# An antibody Fv against an Aerococcaceae ACT domain-containing protein

The surface that this antibody covers on an ACT domain-containing protein from Aerococcaceae consists of two helices, their adjoining loops and a short stretch of strand. It is largely polar, with glutamines, serines and threonines interspersed among charged residues and a few hydrophobic ones.

Target sequence: MKAFISVSGKDRVGILASVSTLCQQYNANILDVSQTILDDYFTMGMLVSIDQLSASFSDFQDALQTKISDMQIHVMHEDSFTAMQRI

Starting Fv: VH: QVQLQQPGAELVKPGASVKLSCKASGYTFTIYEMNWVKQRPGQGLEWIGNIYPNVGLANYNERFKSKATLTVDTSSSTAYMQLSSLTSDDSAVYYCARDGKFTLTLEYWGQGTLVTVSA VL: EIVMTQAAPSVPVTPGESVSISCRSSKSLENKYGILILYWFLQRPGQSPQLLIYRATKRASGVPDRFSGSGSGTAFTLRISRVEAEDVGVYYCLQDLTNLLTFGAGTKLELK

Backbone model:
């Protein structure tokens, strides 16, 4: 079971560190990371395993959105991504 | 139980440096950021900065960027703050504080170290 | 930088009464998801600060229900009903919206 985390916003120090720290706190294993800086804007996609998530998926999403409040963060559960592909 | 252990006091001379310690126990040190807060006698709280122990990355309040240096030693679960070029304005209590789970900021506090800068 | 203003440096109260402590921010503390990134702390005499309220309205674990937070946008209130002697201390608001944490100057609660 996997989730995709997308992060975008004005670039600043510590974005990856803060997201990866929350993943560790919730036992979301980081499988892959892709990031780029375009002008002043940071963009990142992160694939995580949620098989051993220590809280509900919604709690994990809320924590990311609360702790990293200066960013646009979207967390997509694998079921949502898989359902879109099969249509 | 989360505990943050700080020495009670440090007496230092003007112009010197001091390295304050914050020894953490009761949790996995590398998965929570550590913050440092200054409180001058009879005055309010000022955030100095934080550090992510897993990568050693620190962020600073601009007012403290030339004064404070944050480091960690993950093998001993200890956060450090070095204060340089000490003056009487640096005489204060310095707290370390850890964030909590689930949107809690500064949930756990050390008891603070009283730094006294005097000749 | 977001400036946090607690206009009252102290508030006297009689035990058993209710009191409100105000805090204002120079910018809205509502993030893009509608979450208010505002905290309240109590520092009792001779102690480290203690977290009371997070997300403007939610009590931290072990905090009595006579403490309640309210507000939105730039204006926030901590209400303490039926004040007890153990509530004496300095109350600070804190914002964490910008990854540059800023505290209000504090409001001292004093028993009459």
């Amino acid at each position: 079971m996997k989730a995709f985390i997308s992060v975008s916003g004005k670039d600043r120090v510590g974005i990856l560190a803060s997201v990866s720290t929350l993943c560790q706190q919730y036992n979301a294993n980081i499988l892959d990371v892709s990031q780029t800086i375009l002008d002043d804007y940071f963009t990142m996609g992160m694939l995580v395993s949620i098989d051993q998530l220590s809280a509900s998926f919604s709690d994990f999403q809320d924590a990311l959105q609360t702790k990293i409040s200066d960013m646009q963060i979207h967390v997509m559960h694998e079921d949502s991504f898989t359902a879109m592909q099969r249509i | 139980q989360v505990q943050l252990q700080q020495p009670g006091a440090e007496l230092v001379k003007p112009g010197a440096s001091v390295k304050l310690s914050c020894k953490a126990s009761g949790y996995t040190f590398t998965i929570y950021e550590m913050n440092w807060v200054k409180q001058r006698p009879g005055q309010g709280l000022e955030w100095i900065g934080n550090i992510y122990p897993n990568v050693g990355l620190a962020n600073y309040n601009e007012r403290f960027k030339s004064k404070a240096t944050l480091t960690v030693d993950t093998s001993s679960s200890t956060a450090y703050m070095q204060l340089s070029s000490l003056t009487s304005d640096d005489s204060a209590v310095y707290y370390c504080a850890r964030d909590g789970k689930f949107t809690l900021t500064l949930e756990y506090w050390g008891q603070g170290t009283l730094v006294t800068v005097s000749a | 930088e977001i400036v946090m203003t607690q206009a009252a440096p102290s508030v006297p109260v009689t035990p058993g009464e209710s009191v409100s402590i105000s805090c204002r921010s120079s910018k809205s503390l509502e993030n893009k998801y509608g979450i208010l990134i505002l905290y309240w702390f109590l520092q009792r005499p001779g102690q480290s600060p203690q977290l009371l309220i997070y997300r403007a309205t939610k009590r931290a674990s072990g905090v009595p229900d006579r403490f309640s937070g309210s507000g939105s946008g730039t204006a926030f209130t901590l209400r303490i009903s039926r004040v007890e002697a153990e509530d004496v201390g300095v109350y600070y608001c804190l914002q964490d919206l910008t990854n540059l944490l800023t505290f209000g100057a504090g409001t001292k609660l004093e028993l009459k």

All structures and binding effects described here were computed, and none was measured. Antibody residues are marked HC for the heavy chain or LC for the light chain and are numbered sequentially along each chain, without an antibody numbering scheme. Residues with no prefix belong to the target.

In the starting model, the first two HC loops lay along the helix bearing A17 to Q25. CDR-H3 reached the second helix around A63 to K67, while CDR-L1 followed that helix into the loop and strand from S69 to I73. Each variant carried one substitution and was compared with the current lead, which at first was the starting Fv.

## CDR-H1 and CDR-L1 on opposite sides of the site

HC Y32L left predicted binding about the same. Leucine rested against Q25 as tyrosine had, suggesting that this CDR-H1 contact did not require a ring. Elsewhere, HC Y52 gained contact with T21, while hydrogen bonds from the HC I31 backbone to Q25 and from LC R55 to T66 disappeared. The starting Fv remained the current lead.

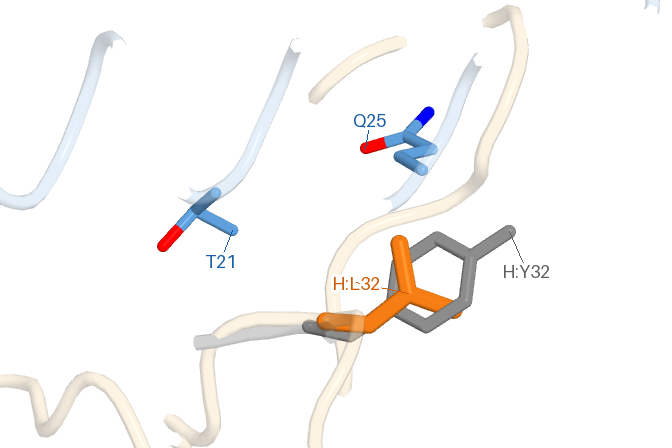
HC Y32L beside target T21 and Q25, with the old side chain in gray, the new one in orange and target residues in blue. In every panel, a dashed line is a polar contact in that particular model; the text goes by what most predictions agree on, which may be fewer bonds.

With LC K32F, predicted binding was much stronger. The lysine in CDR-L1 had lain against M71, whereas phenylalanine covered both M71 and Q72, where the target's loop enters the strand. A flat, uncharged ring plausibly suited the methionine and the glutamine's side-chain carbons better than a flexible, charged chain did. HC Y52 also picked up T21, and LC N99 met R12. This variant became the current lead.

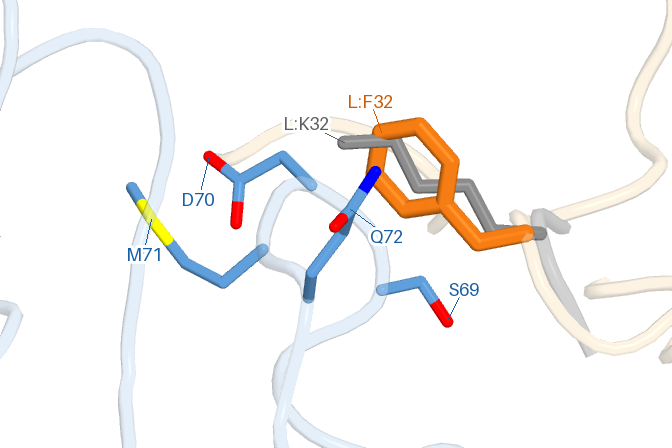
LC K32F shown with target S69, D70, M71 and Q72.

## Around the two helices

HC Y52A came out far behind in the prediction. The CDR-H2 tyrosine had spanned A17, S18 and T21 on the first helix, but alanine only grazed T21. These small target side chains leave a surface that a ring can lie across, and losing that coverage was the likely cost. Tyrosine stayed.

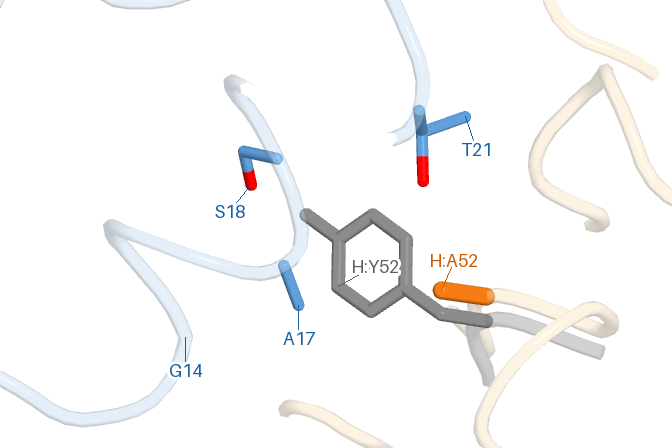
HC Y52A shown with target G14, A17, S18 and T21.

The LC I37L variant was predicted to bind more weakly and was dropped. Both isomers sat against T66 and S69 at the end of the second helix, and LC L97 even gained contact with S69. The contacts did not explain the loss, although the different branching may have altered the fit of CDR-L1.

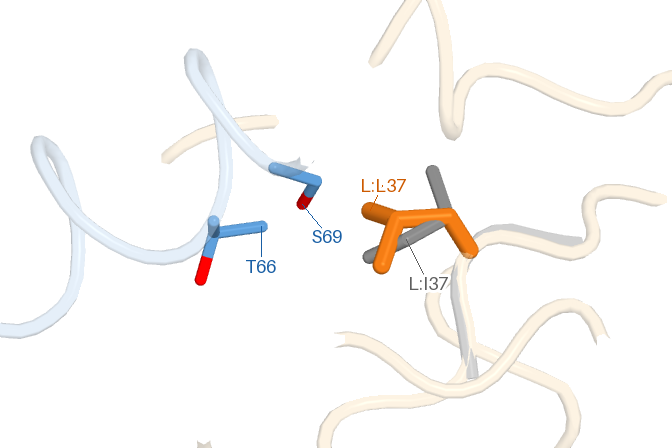
LC I37L next to target T66 and S69.

HC N54S made no appreciable difference to predicted binding. Asparagine in CDR-H2 had formed a hydrogen bond with Q24, and the shorter serine kept no consistent contact with the target. That bond apparently contributed little, perhaps because water could satisfy the same polar groups. The current lead was unchanged.

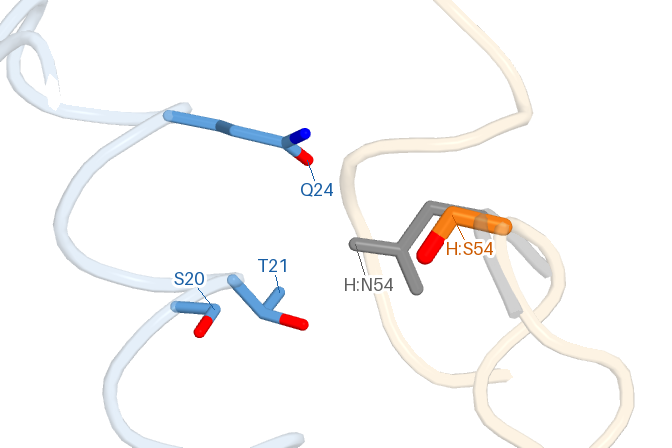
HC N54S near target S20, T21 and Q24.

## The S69 loop and the Q24–Q25 edge

For LC L97M, predicted binding held level. Leucine in CDR-L3 had only brushed S69 and D70. With methionine, the backbone at this position formed a hydrogen bond to the backbone of D70, while LC N99 lost its contact with R12. The new bond did not involve the methionine side chain and brought no net benefit, so leucine was kept.

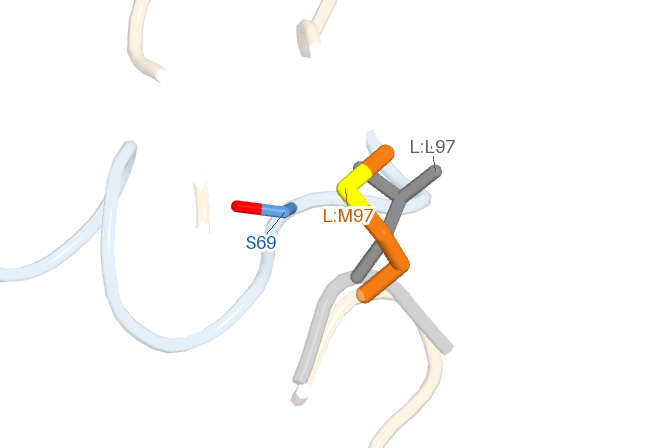
LC L97M beside target S69.

LC N31T was predicted to bind far more weakly. The CDR-L1 asparagine had hydrogen-bonded to both the Q65 backbone and S69, tying the end of the second helix to the antibody. Threonine still touched S69 but made neither bond, probably because its short, branched side chain could not reproduce the reach of the amide.

LC F32 also lost M71, and HC Y52 lost T21. New hydrogen bonds to S69 from the backbones of LC D96 and LC L97 did not compensate, and the substitution was discarded.

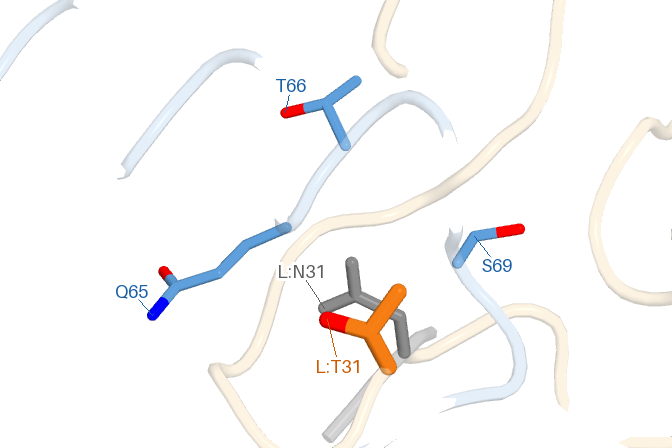
LC N31T shown with target Q65, T66 and S69.

HC I31V finished even with the current lead in the prediction. Valine preserved both the CDR-H1 contact with Q24 and Q25 and the hydrogen bond from its own backbone to Q25, so the extra carbon of isoleucine seemed dispensable. Additional hydrogen bonds, from HC T30 to Q24 and from HC N54 to T21, gave no clear advantage. Isoleucine was retained.

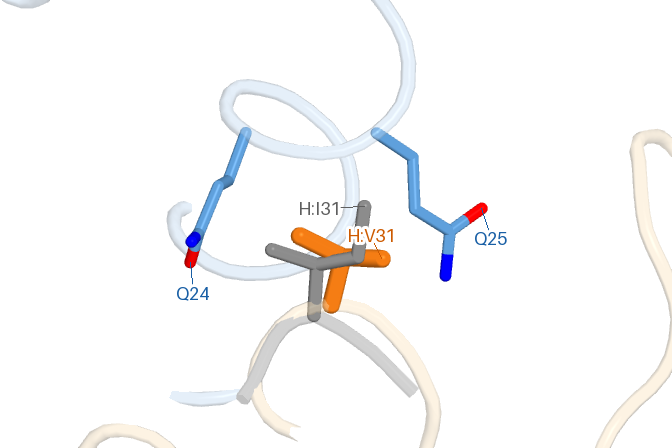
HC I31V against target Q24 and Q25.

Predicted binding was essentially unchanged by LC F32Y. Tyrosine covered M71 and Q72 just as phenylalanine did, and its hydroxyl found no hydrogen-bond partner on the target. The shared ring appeared to be the useful feature. The current lead kept phenylalanine.

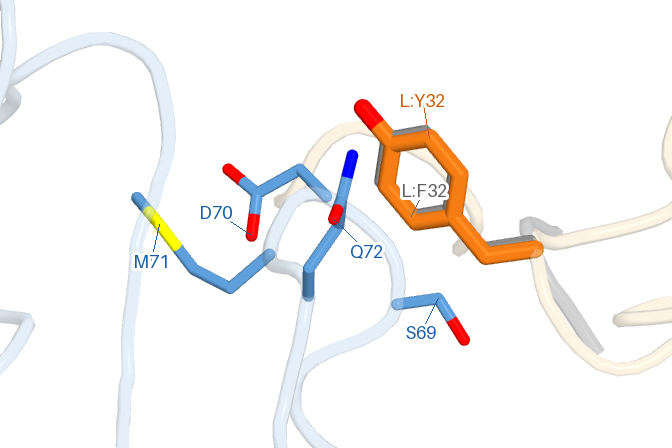
LC F32Y alongside target S69, D70, M71 and Q72.

LC L97N fell far behind in the prediction. In place of leucine's glancing contact with S69 and D70, the asparagine bonded to S69 through its backbone, and LC N31 lost its own hydrogen bond to S69. Since methionine had been tolerated, a polar side chain here may have disturbed the local arrangement in a way that a nonpolar one did not. As with LC N31T, a CDR-L3 backbone bond to S69 appeared to be a poor exchange for the one from LC N31. Leucine stayed.

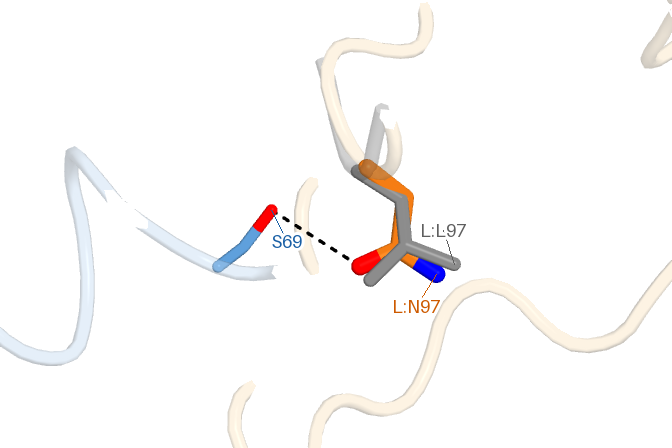
LC L97N beside target S69.

## The target's strand and first helix

LC F32L made predicted binding weaker and was not kept. Leucine still reached Q72 but no longer lay against M71, so hydrophobic character alone did not seem sufficient. Of the side chains tried at this position, only the aromatic ones covered both target residues, whereas lysine and leucine each met just one.

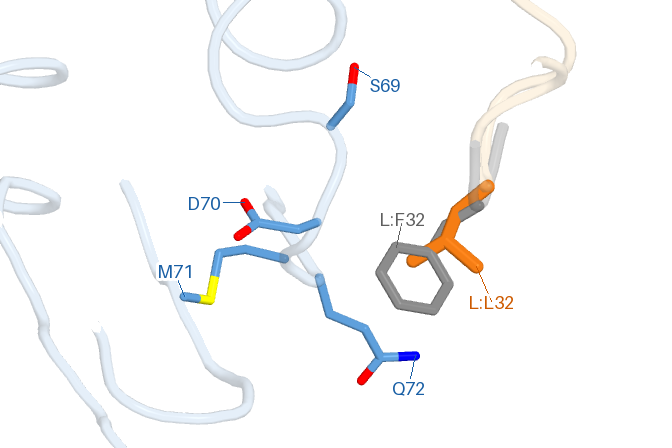
LC F32L shown with target S69, D70, M71 and Q72.

The HC Y52W variant was predicted to bind much more weakly. Tyrosine had rested on A17, S18 and T21, but the placement of tryptophan was too uncertain to assign contacts. The larger ring system may not have fitted, or the tyrosine hydroxyl may have mattered in a way the contacts did not reveal. With alanine also unfavorable, tyrosine remained the best of the residues tried here.

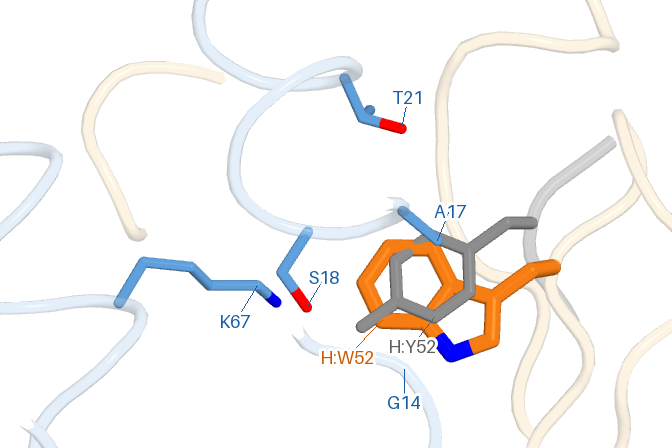
HC Y52W with target G14, A17, S18, T21 and K67.

With LC Y33F, predicted binding was much weaker. The CDR-L1 tyrosine had leaned on Q65 and hydrogen-bonded to the backbone of I73 in the strand. Phenylalanine, lacking the hydroxyl, lost that bond, although it touched a wider area comprising Q65, Q72, I73 and H74, and LC I35 gained contact with Q65. The bond to the target's backbone was probably worth more than the added surface contact. Tyrosine was kept.

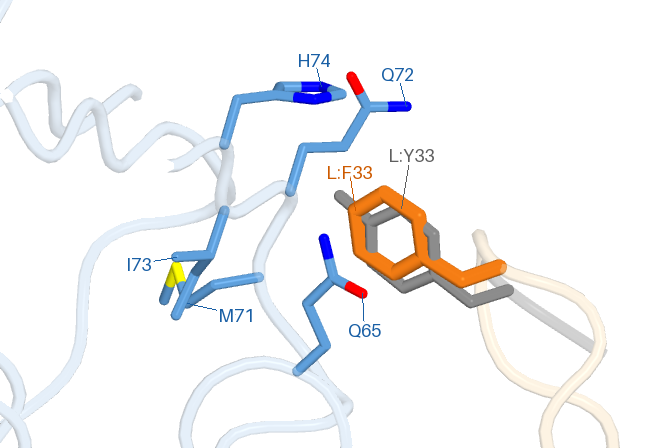
LC Y33F among target Q65, M71, Q72, I73 and H74.

## CDR-H3 and the second helix

HC D99Q came out behind in the prediction. Aspartate in CDR-H3 had formed a salt bridge with K67, while the neutral glutamine hydrogen-bonded to Q25 instead. HC K101 gained hydrogen bonds to Y26 and S54, and HC L104 met A63, but HC T103 lost T66 and LC R55 lost a salt bridge with D62. Removing the charge opposite K67 seemed to shift the loop into a less favorable arrangement, and aspartate stayed.

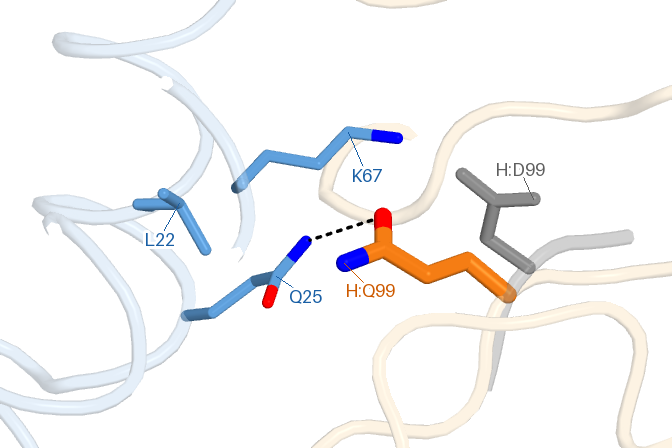
HC D99Q shown with target L22, Q25 and K67.

The HC K101Q variant was predicted to bind more tightly. The CDR-H3 lysine had only skimmed Q25, and glutamine had no persistent target contact, so any benefit was probably indirect. The neighboring HC G100 gained a hydrogen bond from its backbone to K67, while LC R55 lost its bond to T66. Removing a positive charge may have let the loop settle closer to the positively charged K67. This variant, which also carried LC K32F, became the current lead.

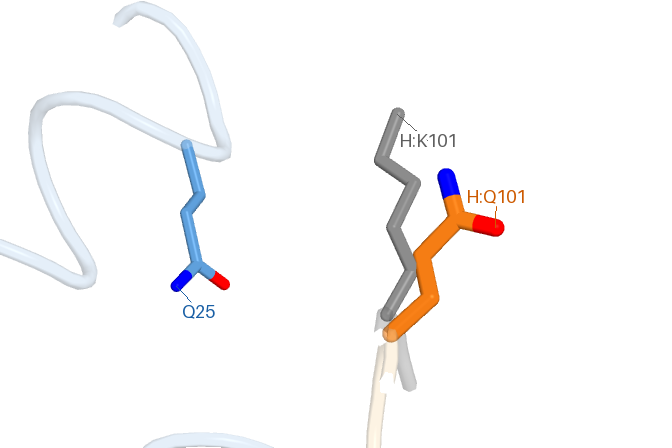
HC K101Q near target Q25.

Predicted binding was weaker with HC D99V. Valine could not form the salt bridge and made only marginal contact with K67. The HC G100 bond to K67 disappeared, as did the HC T103 contacts with D62 and T66. HC E33 formed a salt bridge with K67, and HC Q101 bonded to Q25 and Y26, but these did not make up the difference. Both a polar and a nonpolar neutral replacement had now fallen short, which pointed to the value of a negative charge at this position. Aspartate was retained.

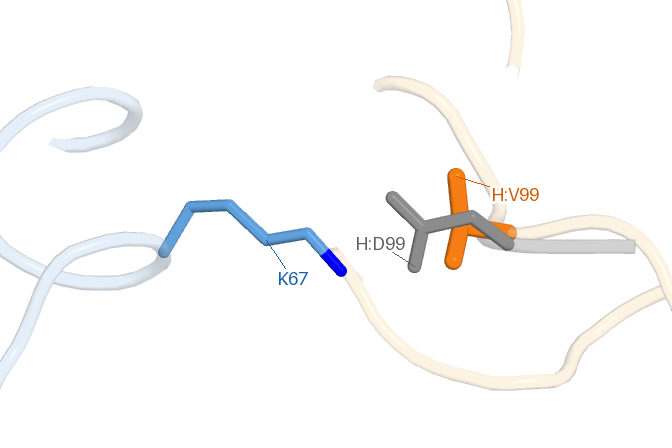
HC D99V next to target K67.

LC I35T had no clear effect on predicted binding. Isoleucine in CDR-L1 had been at the fringe of D62 and T66, and threonine only just reached T66. HC T103 lost its contact with D62 without evident cost. This peripheral position seemed to accept either a nonpolar or a small polar side chain, and the substitution was not carried forward.

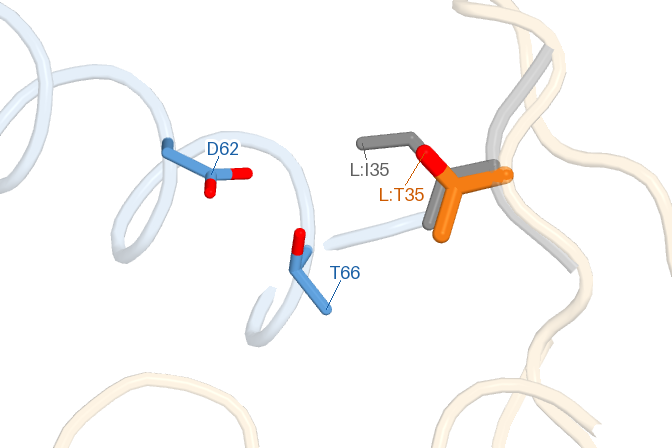
LC I35T near target D62 and T66.

## The interface as a whole

The best design combined LC K32F and HC K101Q. It was predicted to bind far more tightly than the starting Fv, with moderate confidence in the modelled interface.

Final Fv: VH: QVQLQQPGAELVKPGASVKLSCKASGYTFTIYEMNWVKQRPGQGLEWIGNIYPNVGLANYNERFKSKATLTVDTSSSTAYMQLSSLTSDDSAVYYCARDGQFTLTLEYWGQGTLVTVSA VL: EIVMTQAAPSVPVTPGESVSISCRSSKSLENFYGILILYWFLQRPGQSPQLLIYRATKRASGVPDRFSGSGSGTAFTLRISRVEAEDVGVYYCLQDLTNLLTFGAGTKLELK

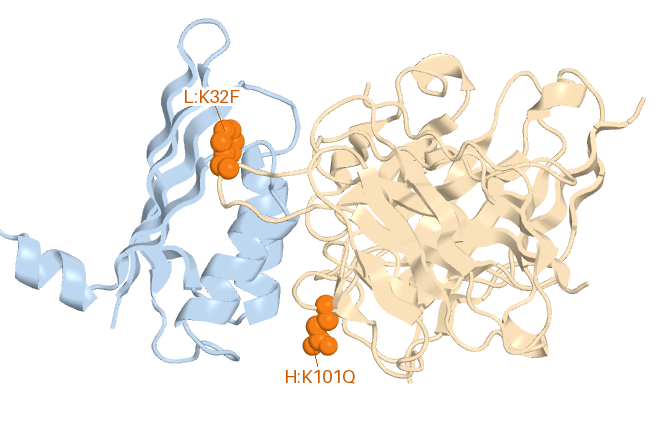
The whole final complex, with the target in pale blue, the antibody in pale orange and the side chains that differ from the start as orange spheres.

The predictions favored a precise fit between CDR-L1 and the target from Q65 to I73. That meant asparagine at LC 31 to bond with S69 and the Q65 backbone, phenylalanine or tyrosine at LC 32 to cover M71 and Q72, and tyrosine at LC 33 to bond with the I73 backbone. Isoleucine was preferred to leucine at LC 37, and leucine or methionine to asparagine at LC 97.

On the heavy chain, they favored tyrosine at HC 52 over the A17–S18 patch, aspartate at HC 99 opposite K67, and neutral glutamine over lysine at HC 101. HC 31, HC 32, HC 54 and LC 35 each tolerated the one substitution tried. The changes to avoid, according to these predictions, were shrinking or enlarging HC Y52, neutralizing HC D99, removing the ring at LC 32, and giving up the hydrogen bonds of LC N31 or LC Y33, even in exchange for new contacts nearby.